# A nanobody against methylated-DNA--protein-cysteine methyltransferase

The target was methylated-DNA--protein-cysteine methyltransferase from Alteromonadaceae: MIYTGFVNSVQGPVKVEATDEGVTAIAFLSSDEAEQYNALGDEAYAHTHSCTNAITDEGCRQLKAYFDGQLQKFDLPLTPKGTVFQNQVWQALQQVKYGETASYLDIAKAIGNPKAVRAVGMANGRNPIAIVVPCHRIIGSNKTLTGYAGGLPRKQYLLNLEGAQGVLWS

The starting nanobody, numbered sequentially along its chain, was: QVQLVESGGALVQPGGSLRLSCAASGFSVSGQILRWYRQAPGKEREWVAGMSRSDGSTSYEDSVKGRFTISRDDARNTVYLQMNSLKPEDTAVYYCNVVSLYGYWGQGTQVTVSS

Backbone model:
């Protein structure tokens, strides 16, 4: 059974999906979903669309603290679905600390496959658990932002929220 | 023009106290995420204290809890760090950080704790 919870942010509402075993997805709502969220307000949207469990509740609590600038390290059970390679990449992303960045090459080296930079980029972009698995912390070797599923303005915002330095915004 | 300017750094003896100030211009500190970081010689910058955007609740790195207090004065548009019971390991350049839609940093102020 898939459980859902929601938390608003200055970058738009975020949905948390989990089973009884762990978080399976975290993502910003689509434009259409966000319009409904804003039209109803936090409480009414949650009442209509949520089916929560203890994991979604804790995920939403930690995300709220994160967006408030009060949480630097997430502690949630994560059960993303993906290939062996994708999961290797997503595990390696979790080693990039709050407020730090890494290149795609750094991640390729960390998984023992330094020639797989493009494949790492693709796996990073397919990360189902945004923010908690920190795909936003992976930037180009020249310190510029490259793609992000939630859009580059959100990637820049998350890096600023984390106090990251040396990122070249263009 | 947006600017953060830290001041109040000094040489103090162990056990002493200091108050750091971070004056903001070009934007309001009210309703923003407010933080202090520090960087000791030869070490990476580390987070020290923060104040949340939503309700102004405060949080601290374990080694400074009970000794340091972050606060703000909206009328003066200033963030403070009150540092009590200072130890030699608190010696660092202290930086103010404010997060709005953008991340702003000050230039830093030197705190030295030495007998």
């Amino acid at each position: 059974m898939i459980y859902t919870g929601f938390v608003n942010s200055v970058q738009g509402p975020v949905k948390v999906e989990a089973t009884d075993e762990g978080v399976t997805a975290i993502a910003f709502l689509s434009s259409d979903e966000a319009e409904q969220y804003n039209a109803l307000g936090d409480e009414a949207y949650a009442h209509t669309h949520s089916c929560t469990n203890a994991i979604t509740d804790e995920g939403c609590r930690q995300l709220k603290a994160y967006f408030d600038g009060q949480l630097q390290k997430f502690d949630l059970p994560l059960t993303p679905k993906g290939t062996v390679f994708q999961n290797q990449v997503w595990q390696a992303l979790q080693q990039v600390k709050y407020g730090e960045t890494a290149s795609y090459l750094d991640i390729a080296k960390a998984i023992g496959n330094p020639k797989a930079v493009r494949a790492v980029g693709m796996a990073n972009g397919r990360n189902p658990i945004a923010i908690v698995v920190p795909c936003h912390r992976i930037i180009g070797s020249n310190k510029t932002l490259t793609g992000y599923a939630g859009g580059l303005p959100r990637k820049q915002y998350l890096l600023n929220l984390e106090g990251a330095q040396g990122v070249l915004w263009s | 023009q947006v600017q953060l300017v830290e001041s109040g750094g000094a040489l103090v003896q162990p056990g002493g106290s200091l108050r750091l100030s971070c004056a903001a211009s070009g934007f309001s500190v009210s309703g923003q995420i407010l933080r202090w970081y520090r960087q000791a010689p030869g070490k990476e910058r580390e987070w020290v204290a923060g104040m949340s955007r939503s309700d102004g609740s405060t949080s601290y790195e374990d080694s400074v809890k009970g000794r340091f207090t972050i606060s703000r004065d909206d009328a003066r548009n200033t963030v403070y760090l009150q540092m009590n019971s200072l130890k030699p390991e608190d010696t660092a350049v202290y930086y103010c950080n404010v997060v709005s839609l953008y991340g702003y940093w000050g230039q830093g102020t030197q705190v030295t704790v030495s007998s």

All structures and binding changes described here were computed, not measured in the lab.

## CDR2 and CDR3

The first design combined S54T and L101R. Binder S54 had hydrogen-bonded to target D68, while L101 grazed target Q11, Y157 and N160. The result was a looser predicted binder than the starting design, which remained the current lead. The variant had no reliable pose, and neither substitution could be blamed alone.

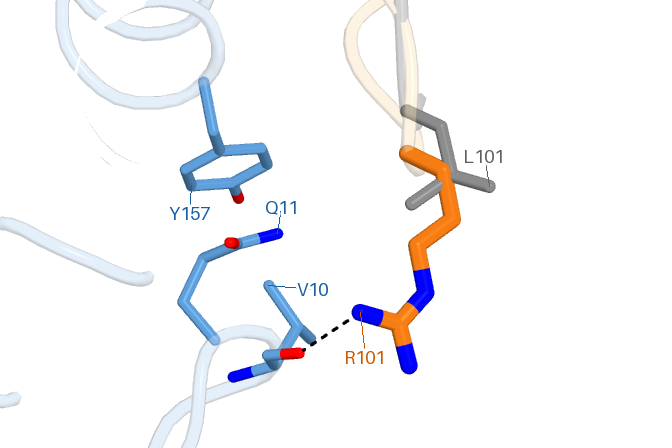
L101R near target V10, Q11 and Y157, with the old side chain gray, the new one orange and target residues blue. Here and below, any dashes link polar atoms that lie close in one sampled model; the description keeps to bonds found in a majority of the models.

S100N and Y102F altered CDR3 residues that brushed target Y157 and N160, respectively. This variant was predicted to perform worse than the current lead. Its placement was uncertain, leaving the loss unexplained.

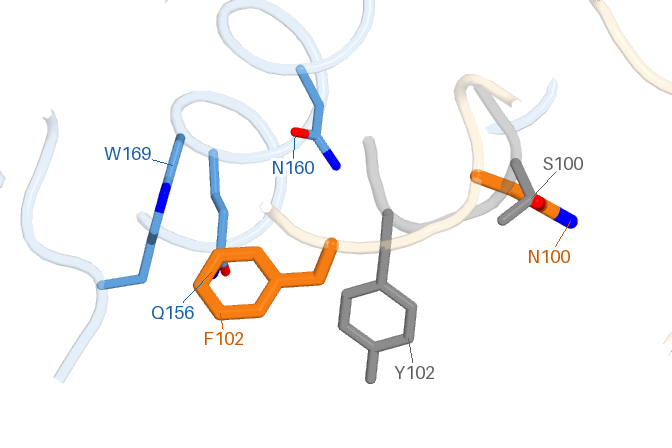
Y102F and S100N with target Q156, N160 and W169.

S52K replaced a serine packed against target D68 and Q70. The prediction flagged a large affinity loss, and no dependable pose emerged. Lysine might seem a natural partner for aspartate, but its long side chain probably did not fit there.

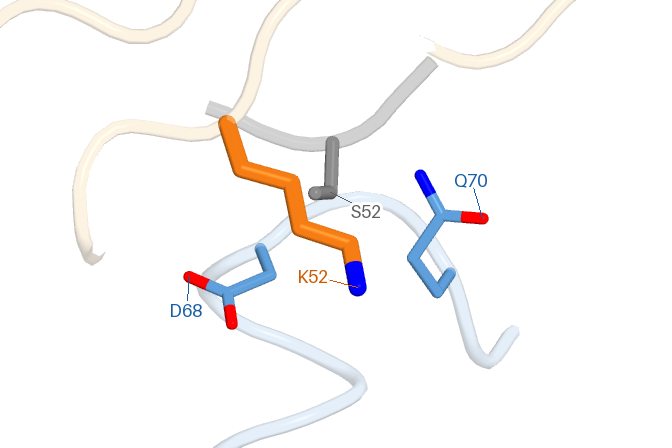
S52K beside target D68 and Q70.

Next came S57I, T58I and V99G. Binder S57 and T58 had skimmed target Q70, and V99 rested against target N160 and L161. Against the current lead, predicted binding was far weaker, with no settled pose. Glycine would remove the valine's packing and loosen CDR3, though the isoleucines may also have contributed.

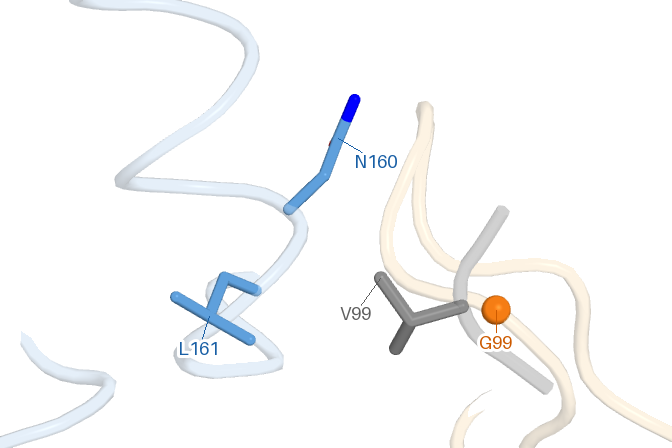
V99G, laid onto the earlier design's pose, with target N160 and L161.

## The contacts with target Y98, L161 and D68

R35K was paired with L101N. Binder R35 had hydrogen-bonded to target Y98 and the backbone of L161, while L101 made only glancing contacts. Versus the current lead, this was probably the stronger binder in the model, and both substitutions were carried forward.

K35 kept both bonds, and N101 grazed target N160. Binder Y37 gained a hydrogen bond to the backbone of target E162, and S59 a backbone bond to target Q70, although S52 stopped packing on target D68. The shorter lysine may have let the surfaces settle closer, but its effect was not isolated.

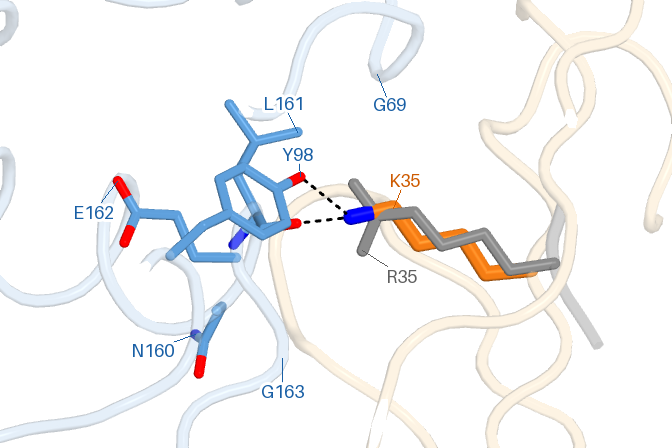
R35K among target G69, Y98, N160, L161, E162 and G163.

S54I removed the hydroxyl that hydrogen-bonded to target D68. The result was a tighter predicted binder and became the current lead. I54 packed on that aspartate, and the backbone of binder R53 now bonded to it, while I33 lost its packing on target G69. The serine's bond was evidently dispensable, perhaps because packing and a backbone bond compensated.

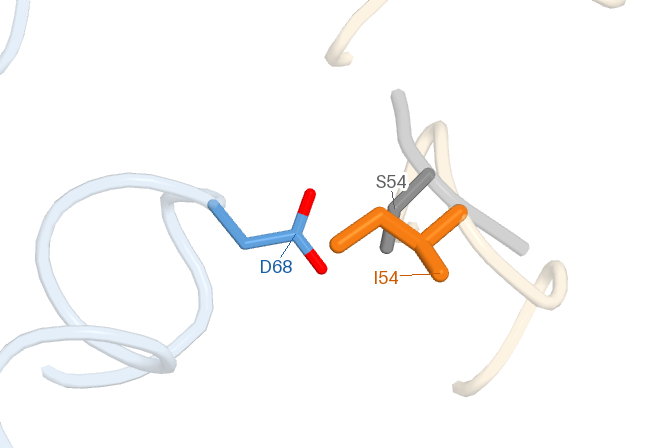
S54I beside target D68.

I33N and K35N changed two CDR1 residues. I33 had packed on target D68, while K35 lay against target G69 and bonded to Y98 and L161. The variant was predicted to perform far worse than the current lead and could not be placed reliably. Asparagine probably lacked both the isoleucine's nonpolar surface and the lysine's reach.

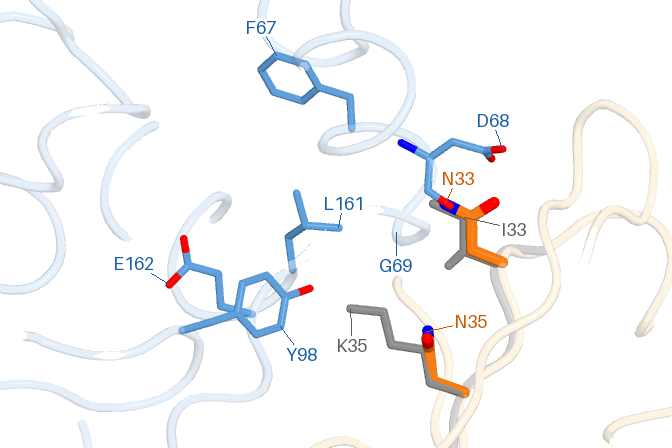
I33N and K35N, laid onto the earlier design's pose, with target F67, D68, G69, Y98, L161 and E162.

## CDR3 beside target N160

S100R came with Y102V. Binder S100 had a backbone hydrogen bond to target N160, which Y102 only brushed. The prediction flagged an affinity gain, and the pair joined the current lead.

R100 grazed target Y157 and V102 grazed target N160. Meanwhile, binder N101 lost a backbone bond to target N160, and W105 lost its packing on target Q165. These contacts did not explain the improvement.

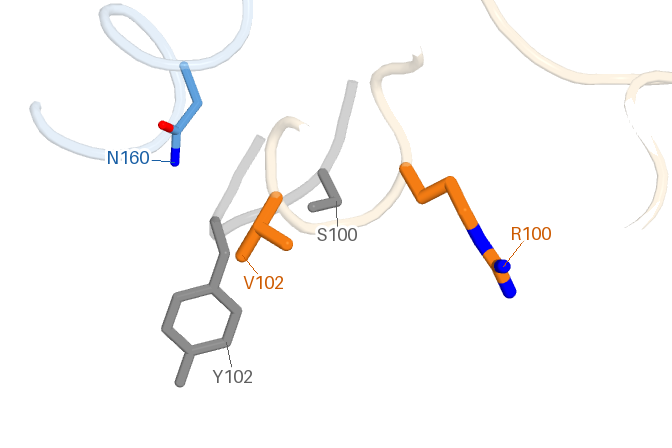
S100R and Y102V near target N160.

## Around target D68, G69 and Q70

I33H and M51S replaced the isoleucine packed on target D68 and a methionine whose backbone bonded to target Q70. Compared with the current lead, computed binding was much weaker, and the pose was uncertain. Histidine may have fitted poorly, or losing the methionine may have unsettled CDR2.

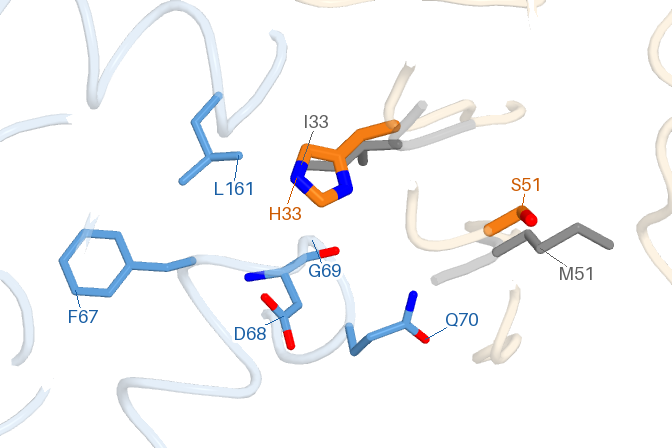
I33H and M51S with target F67, D68, G69, Q70 and L161.

S59D was combined with G103S. Binder S59 had hydrogen-bonded to target Q70, and G103 lightly touched target N160. The variant was probably a far weaker binder than the current lead, according to the prediction, and had no trustworthy pose. Aspartate may have disrupted the serine's bond, while serine at 103 may have restricted the backbone.

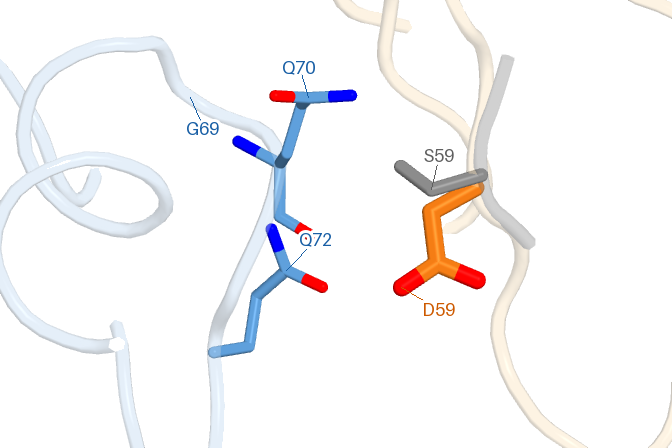
S59D near target G69, Q70 and Q72.

The next design carried R53Y and T58I. Binder R53 had bonded through its backbone to target D68, while T58 skimmed target Q70. The result was a much looser predicted binder, without a clear pose. Tyrosine could in principle keep a backbone bond, so lost positive charge or added bulk were possible causes, as was T58I.

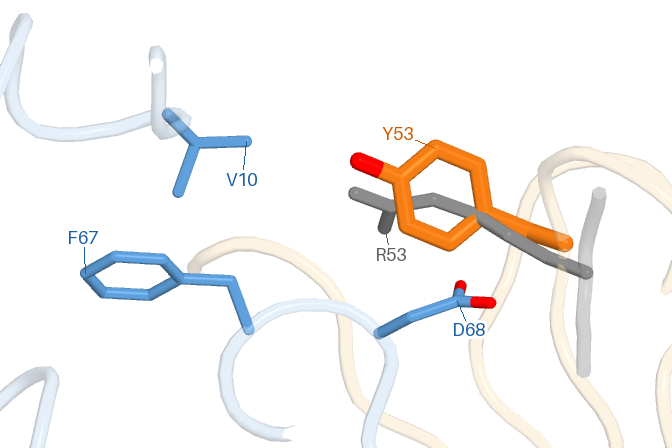
R53Y with target V10, F67 and D68.

I33N and M51S again altered the residues contacting target D68 and Q70. The variant was predicted to perform far worse than the current lead, and its placement was unreliable. Like histidine, asparagine put a polar group where nonpolar packing had been, although the shared M51S could have explained both losses.

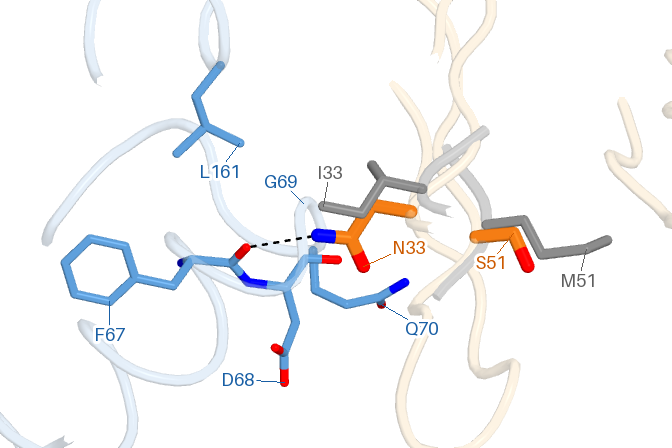
I33N and M51S with target F67, D68, G69, Q70 and L161.

S59M and G103R replaced the serine bonded to target Q70 and the glycine beside target N160. A large affinity loss was predicted, with no convincing pose. Methionine could not replace the hydroxyl's bond, and arginine may have crowded CDR3.

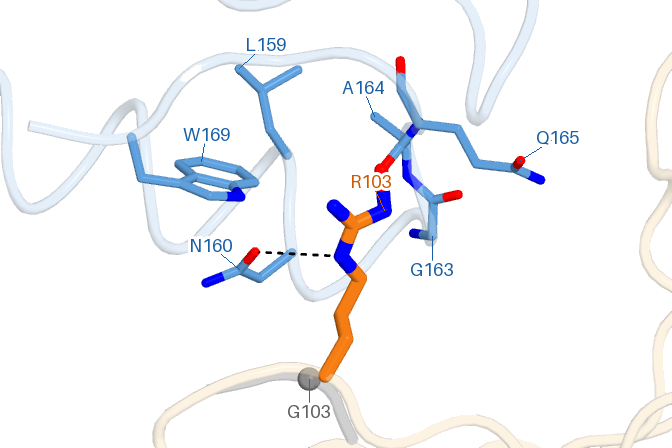
G103R near target L159, N160, G163, A164, Q165 and W169.

## Positions 50 and 59 and their surroundings

Q32K, L34N and G50A were made together. Binder Q32 and L34 had no consistent target contact, and G50 brushed target Q70. Against the current lead, predicted binding was stronger, and all three were kept.

K32 and N34 still made no lasting contact, while A50 grazed target G69 and Q70. Binder I33 regained its packing on target G69, and S59 added packing and a backbone bond to target Q70. The substitutions may have acted indirectly, by positioning their neighbours.

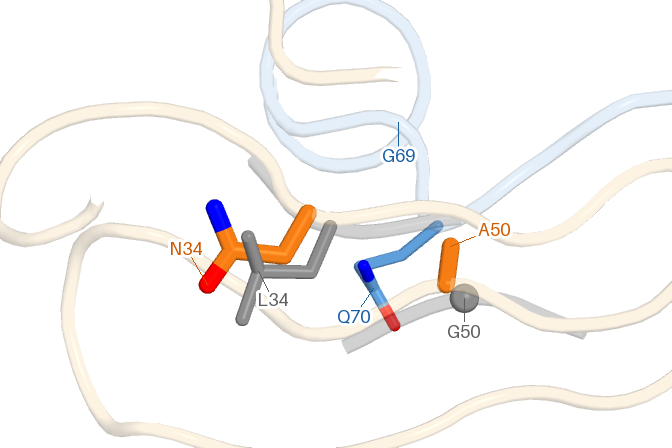
G50A and L34N with target G69 and Q70.

S59Y was paired with G103R. Binder S59 now held target Q70 through two hydrogen bonds and packing, while G103 still brushed target N160. Versus the current lead, this was probably a much weaker binder in the model, which gave no firm pose. Either large side chain could have obstructed the fit.

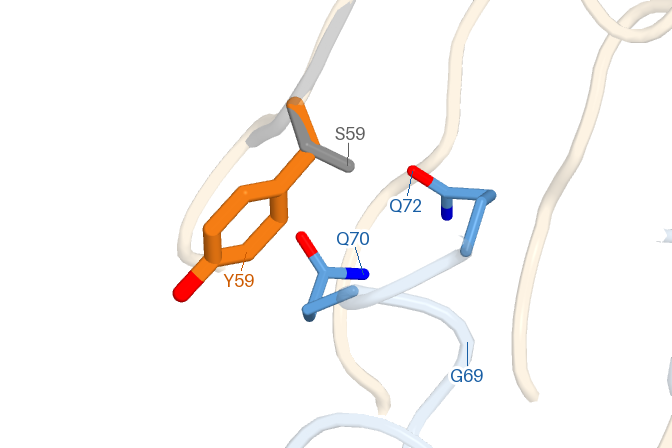
S59Y, laid onto the earlier design's pose, with target G69, Q70 and Q72.

A50L enlarged the alanine that grazed target G69 and Q70. It produced a far looser predicted binder than the current lead, with no reliable placement. Since glycine and alanine had both been accommodated, leucine probably exceeded the available space.

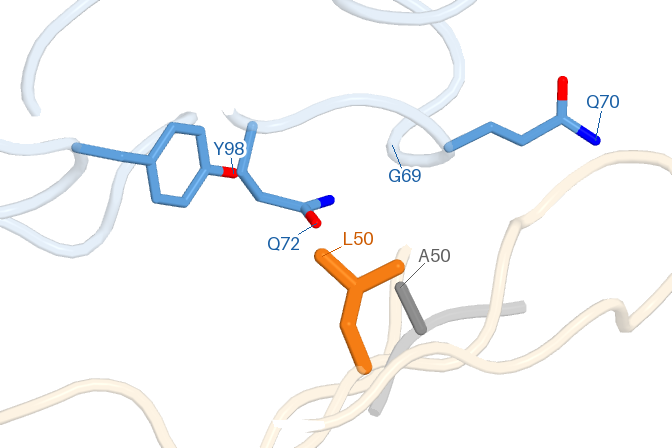
A50L among target G69, Q70, Q72 and Y98.

I33P and G103L replaced the isoleucine packed on target D68 and G69 and the glycine near target N160. The variant was predicted to perform far worse than the current lead, and its pose was unresolved. Proline may have distorted CDR1, or leucine may have strained CDR3.

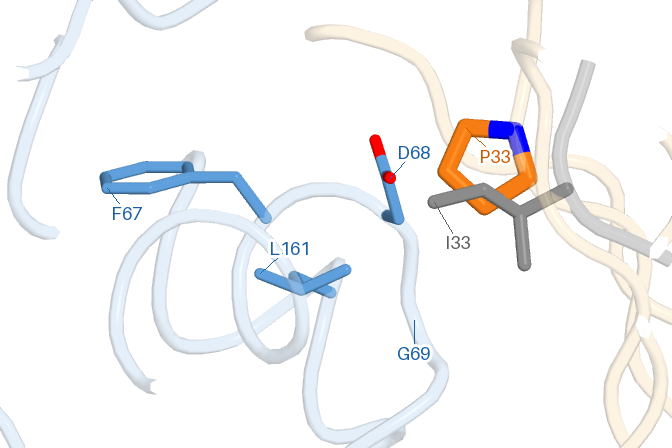
I33P with target F67, D68, G69 and L161.

S57T and S59E changed two serines facing target Q70, the first brushing it and the second bonded to and packed against it. The prediction flagged a large affinity loss. T57 still grazed that glutamine and E59 packed on it, but both hydrogen bonds from position 59 were gone, which likely explained the decline.

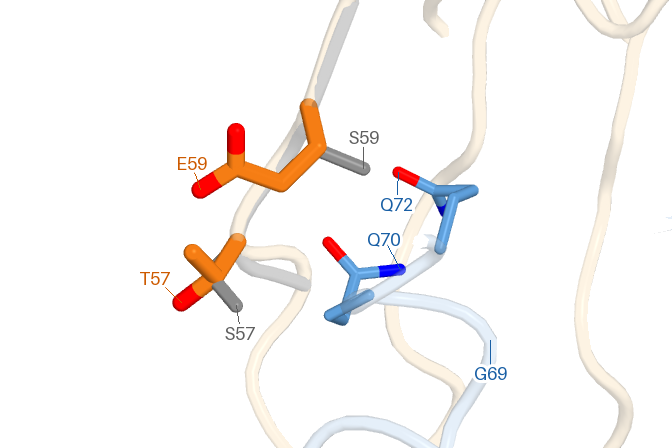
S59E and S57T near target G69, Q70 and Q72.

## The whole interface

The best design carried Q32K, L34N, R35K, G50A, S54I, S100R, L101N and Y102V. It was predicted to bind far better than the start, with a confidently modelled interface.

Its sequence was: QVQLVESGGALVQPGGSLRLSCAASGFSVSGKINKWYRQAPGKEREWVAAMSRIDGSTSYEDSVKGRFTISRDDARNTVYLQMNSLKPEDTAVYYCNVVRNVGYWGQGTQVTVSS

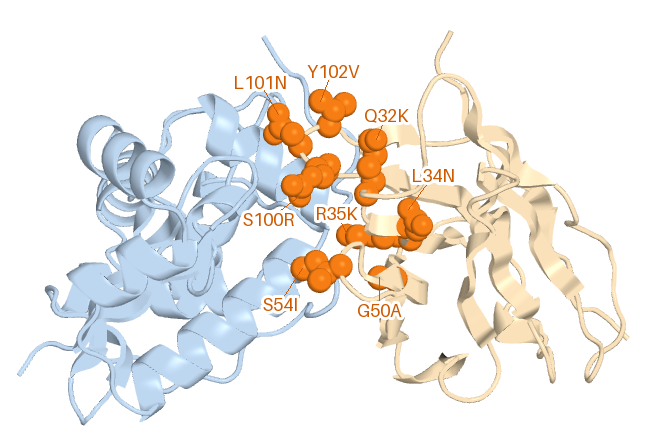
The final complex, with the target pale blue, the binder pale orange and side chains that differ from the start as orange spheres.

Around target D68, G69 and Q70, the predictions favored a close fit. Binder I33 and I54 supplied nonpolar packing, S52 and the R53 backbone bonded to target D68, and S59 held target Q70. Positions 50 and 52 appeared to need small side chains.

Toward target Y98 and L161, they favored a long hydrogen-bond donor at binder position 35, with lysine in the best design. The binder's framework supported it, with Y37 bonding to target E162, R45 bonding to Q165, and the tryptophans W47 and W105 packing on target Q72, Y98 and G163. In CDR3, V99 packed on target N160 and R100 on target V10, while the small, polar N101 bonded to target Q11 and N160.

The clearest changes to avoid were leucine at binder position 50 and lysine at 52. Every design that replaced I33, M51, T58, S59 or G103 also had much weaker predicted binding. Those substitutions never came alone, so the predictions favored keeping these residues without establishing that each was essential.